The site on this dihydroneopterin aldolase, from an unclassified Sorangiineae organism, poses a mixed chemical problem. Lysines and an arginine lie along a helical surface beside small hydrophobic residues and polar amides, so an antibody Fv has to accommodate charge, shape and hydrogen bonding at once. All structures and outcomes here are computed predictions, with no measured affinity behind them.

Target sequence: MDERTTLADARQRLRHVFIRDLMVPCFIGVPAPEREQAQRLRINLDLAVREEPGPLADELHSVVDYEKIVKKTRACVRNAHVKLLETLAEQIMAICLEDARVHLARVRLEKLDVFPDSTAGIEIERHGAALGTPDLQRRAEPG

Starting Fv: VH: DVQLQESGPGLVKPSQSLSLTCTVTGYSFIKVYAWNWIRQFPGNELEWMGYISFDGIKHYNPSLKSRISITRDTSKNQFFLQLNPVTTEDTATYYCARSILALIYFDYWGQGTLVTVSA VL: DIKMTQSPSLMSASPGEKVTMTCSASSSIEDIYWYQQKPRSSPKPWIYLTDDLESGVPARFSGSGSGTSYSLTISSMEAEDAATYYCQQGERRPLTFGAGTKLEIK

Numbering runs sequentially along each chain, without an antibody scheme. At the start, light-chain D31 and E91 form salt bridges with target R78, and light-chain D51 and D52 pair with target K71. Each variant is built on the current lead and compared with it.

Heavy-chain V32A shortens a CDR-H1 residue that rests against target E90, Q91 and A94. The calculation favors it, and it becomes the current lead. The alanine keeps only Q91, but the Fv shifts, bringing heavy-chain Y33 onto target A94 and heavy-chain I100 onto Q91. The smaller side chain probably lets its neighbors settle against the helix, even though heavy-chain D107 ends up near the like charge of target E98.

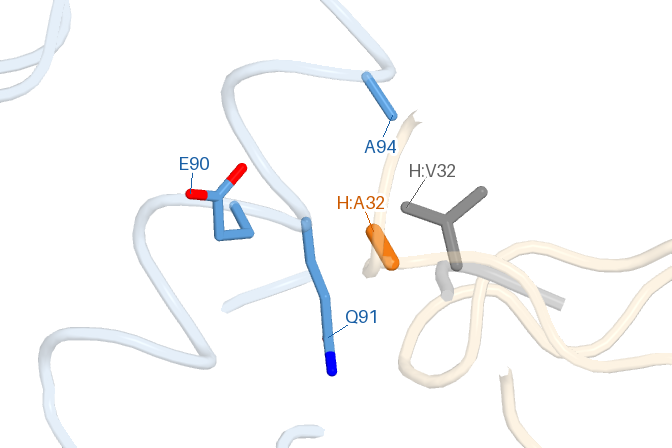
Heavy-chain V32A beside target E90, Q91 and A94, with the old side chain gray, the new one orange and target residues blue. Dashes in these pictures mark polar contacts in a single prediction; the text goes by what most predictions agree on, which may be fewer bonds.

Heavy-chain L103D puts a carboxylate in place of a CDR-H3 leucine nestled among target K72, A75, C76 and I95. Predicted affinity is lower, so the leucine stays. The variant cannot be placed on the target with confidence. Despite the nearby lysine, this patch is mostly nonpolar, and stripping water from an aspartate there is likely costly.

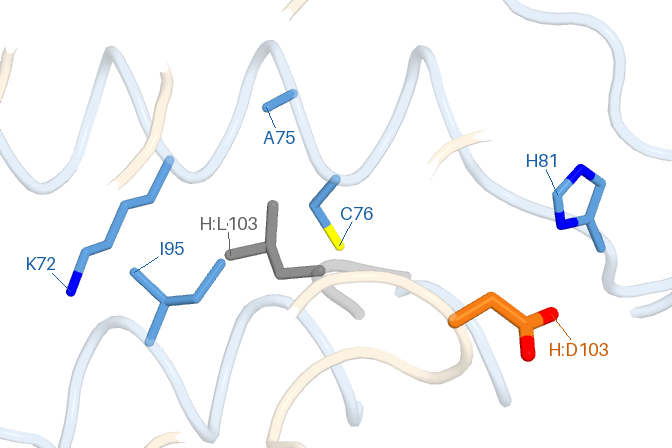
Heavy-chain L103D laid onto the earlier pose, with target K72, A75, C76, H81 and I95.

Heavy-chain F29N replaces a CDR-H1 ring that has no consistent contact with the target. The ranking is essentially unchanged, and the mutation is dropped. The pose moves and the asparagine grazes target E90, apparently too lightly to matter.

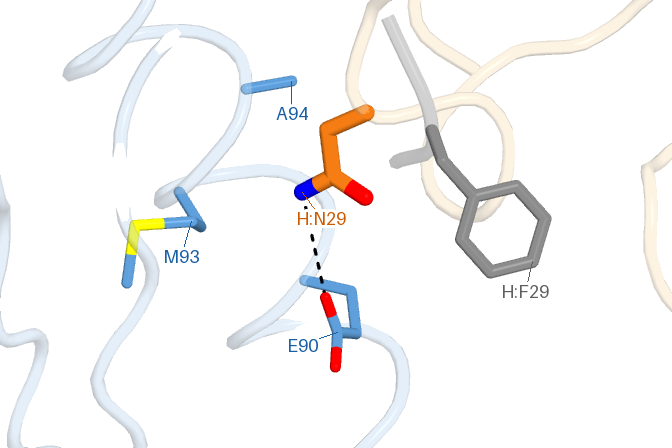
Heavy-chain F29N near target E90, M93 and A94, with the old binder laid onto the new pose.

Heavy-chain I100L moves the branch point of a CDR-H3 side chain lying against target Q91 and A94. This variant ranks far higher and takes over as the current lead. The leucine now meets target I95, and in the shifted pose heavy-chain A32 and L101 gain backbone hydrogen bonds to Q91, while heavy-chain A102 packs against it. In exchange, heavy-chain Y33 loses target A94, and heavy-chain L103 loses A75 and I95. The two isomers are similarly hydrophobic, so shape is the likely explanation: without a branch next to the backbone, the loop may seat better around Q91.

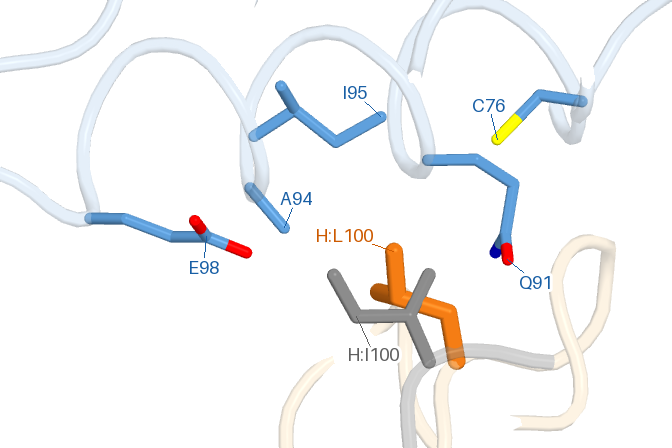
Heavy-chain I100L with target C76, Q91, A94, I95 and E98.

Light-chain Y48M alters a framework tyrosine that leans on target K68 and K72. The predicted effect is neutral, and the tyrosine is retained. Methionine keeps only K72, but light-chain D52 and L53 pick up K68, and heavy-chain I30 reaches target L97. These gains may offset the loss of the ring.

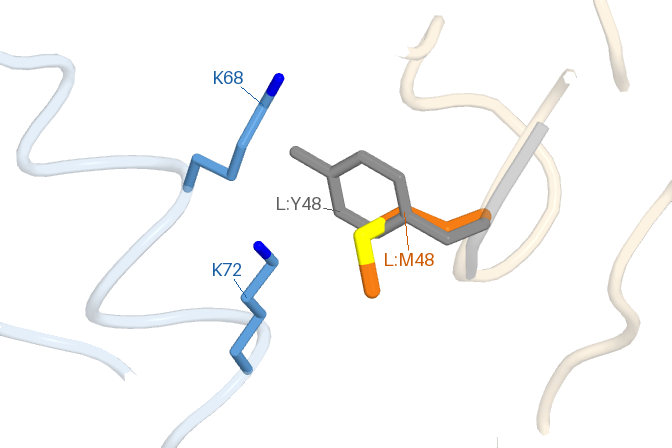
Light-chain Y48M beside target K68 and K72.

Light-chain Y48H tries a smaller ring against the same two lysines. It ranks level with the current lead and is set aside. The pose shifts, and histidine also touches only K72, suggesting that the tyrosine's reach to K68 is dispensable.

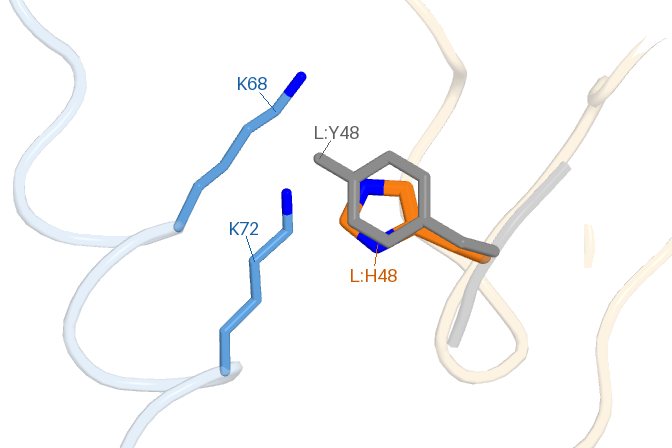
Light-chain Y48H beside target K68 and K72.

Light-chain D52S removes a CDR-L2 aspartate that packs against target K71 and forms a salt bridge with it. The predicted effect is positive, making this the current lead. Serine hydrogen-bonds to K71, while heavy-chain I30 and Y33 gain contacts with target L97 and A94, respectively. Since light-chain D51 already pairs with this lysine, a second carboxylate may add little beyond repulsion from its neighbor and a cost in desolvation.

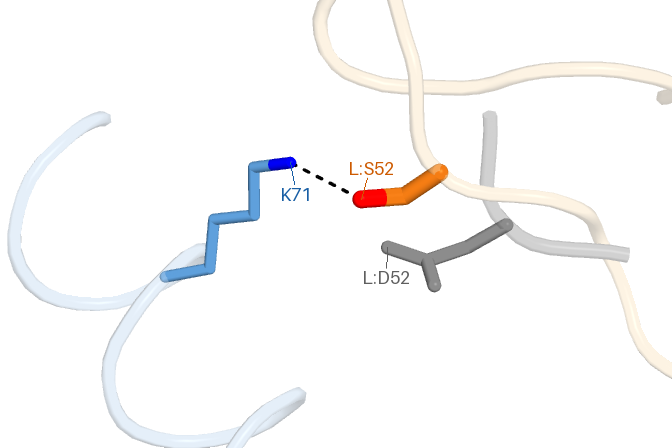
Light-chain D52S with target K71.

Light-chain E30T changes a CDR-L1 glutamate that lies against target R78 without a salt bridge. The calculation shows no real preference, so the glutamate remains. Threonine makes the same contact, and the charge is probably unnecessary with two other light-chain acids serving that arginine.

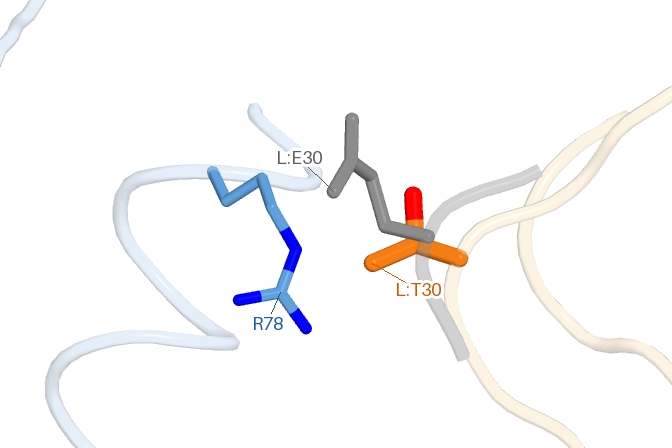
Light-chain E30T with target R78.

Light-chain S52F substitutes a large ring for the serine that hydrogen-bonds to target K71. The calculation disfavors it, and serine is kept. Phenylalanine lies against target E67 and K71 but cannot form that hydrogen bond. Taken with the aspartate result, this suggests that the charged surroundings suit a small, neutral, polar group.

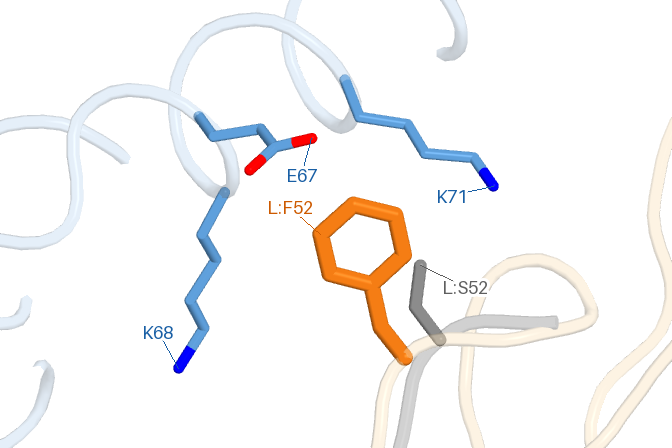
Light-chain S52F with target E67, K68 and K71.

Heavy-chain I104T makes a CDR-H3 residue touching target H81 smaller and more polar. Predicted affinity holds about steady, and the mutation is not adopted. Threonine has no lasting target contact, light-chain E91 loses its backbone hydrogen bond to H81, and heavy-chain I30 leaves target L97. The contacts do not explain why these losses cost so little.

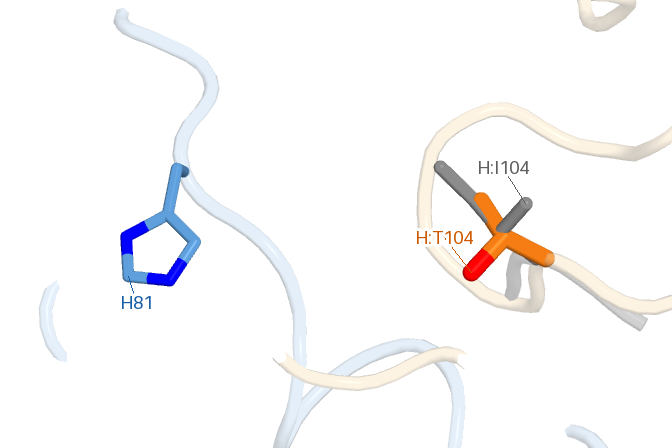
Heavy-chain I104T with target H81.

Heavy-chain K31R swaps bases at a CDR-H1 position that only brushes target E90. The ranking hardly moves, so lysine stays. Arginine skims target E90 and E141 without forming a salt bridge, and heavy-chain Y33 loses target A94. Both bases seem too peripheral to contribute much.

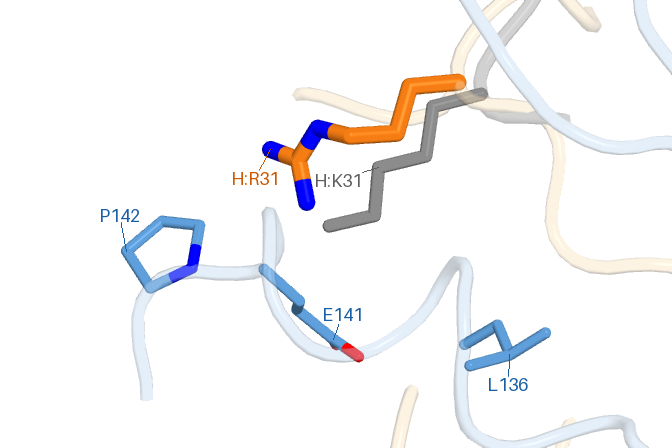
Heavy-chain K31R near target L136, E141 and P142.

Heavy-chain F29Y adds a hydroxyl to the ring that still lacks a stable target contact. It is neither favored nor disfavored, and is not carried forward. Tyrosine does hydrogen-bond to target E90 and pack against A94 and R126. At the rim of an interface, such contacts may simply replace equally good ones with water.

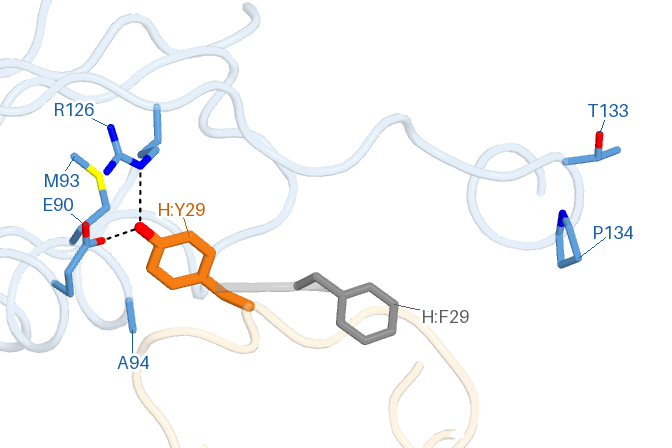
Heavy-chain F29Y with target E90, M93, A94, R126, T133 and P134.

Heavy-chain L101Q/light-chain R93F changes both CDR3 loops. The leucine touches target V82 and makes a backbone hydrogen bond to Q91, while the arginine by now only grazes target H81. The pair ranks higher, and both mutations enter the current lead. Glutamine keeps the backbone bond but loses V82, and phenylalanine is just as marginal at H81. As the pose shifts, heavy-chain I30 loses target A94 and L97, and heavy-chain Y33 loses A94. These contacts do not account for the gain, and neither mutation can be credited alone.

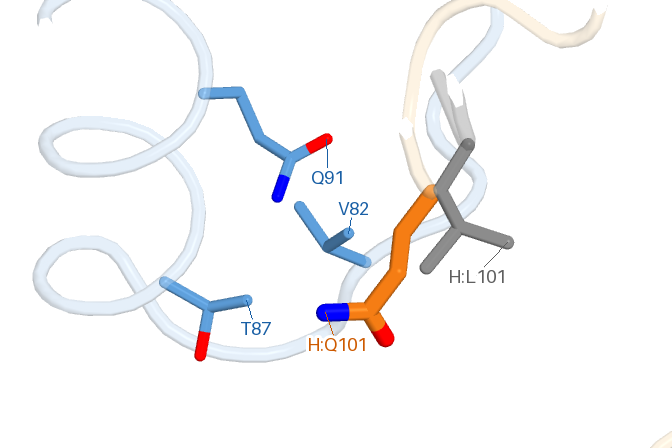
Heavy-chain L101Q with target V82, T87 and Q91.

Heavy-chain F29N returns in this new background, where the phenylalanine still makes no regular contact. The predicted effect is negligible, and the current lead stands. Asparagine finds no steady partner either, consistent with a tolerant position.

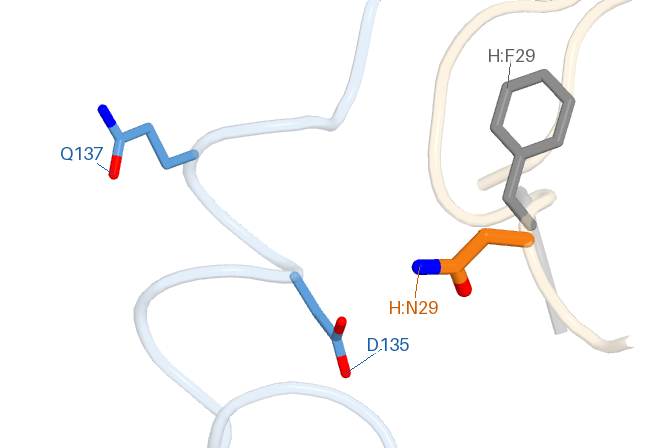
Heavy-chain F29N with target D135 and Q137.

The best design overall carries heavy-chain V32A/I100L/L101Q and light-chain D52S/R93F. It ranks far higher than the starting Fv, and its interface is predicted with confidence.

Final Fv: VH: DVQLQESGPGLVKPSQSLSLTCTVTGYSFIKAYAWNWIRQFPGNELEWMGYISFDGIKHYNPSLKSRISITRDTSKNQFFLQLNPVTTEDTATYYCARSLQALIYFDYWGQGTLVTVSA VL: DIKMTQSPSLMSASPGEKVTMTCSASSSIEDIYWYQQKPRSSPKPWIYLTDSLESGVPARFSGSGSGTSYSLTISSMEAEDAATYYCQQGERFPLTFGAGTKLEIK

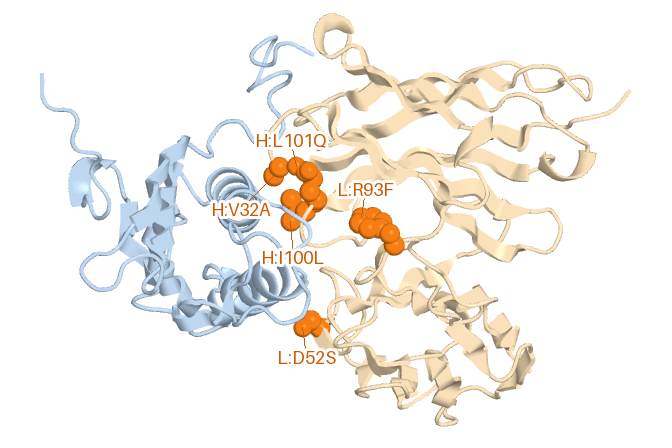
The whole final complex, with the target pale blue, the binder pale orange and side chains that differ from the start as orange spheres.

The predictions favor a binder that fits closely around target Q91, with backbone hydrogen bonds from heavy-chain positions 32, 101 and 102. That fit goes with a small side chain at heavy-chain 32 and leucine at 100, against target I95. Heavy-chain 103 appears to need a hydrophobic side chain against target K72 and C76. Heavy-chain Q101 and light-chain F93 are supported only as a pair.

On the basic face, the modelled interface keeps light-chain D31 and E91 on target R78 and light-chain D51 on K71, with light-chain L49 packed against K71, K72 and A75, though none of these four is varied. Light-chain 52 does best with a small, neutral hydrogen-bonding side chain. Heavy-chain 29, 31 and 104 and light-chain 30 and 48 tolerate the substitutions tried, with no predicted gain. The calculations argue against an acid at heavy-chain 103, and against either a second acid or a bulky hydrophobic ring at light-chain 52.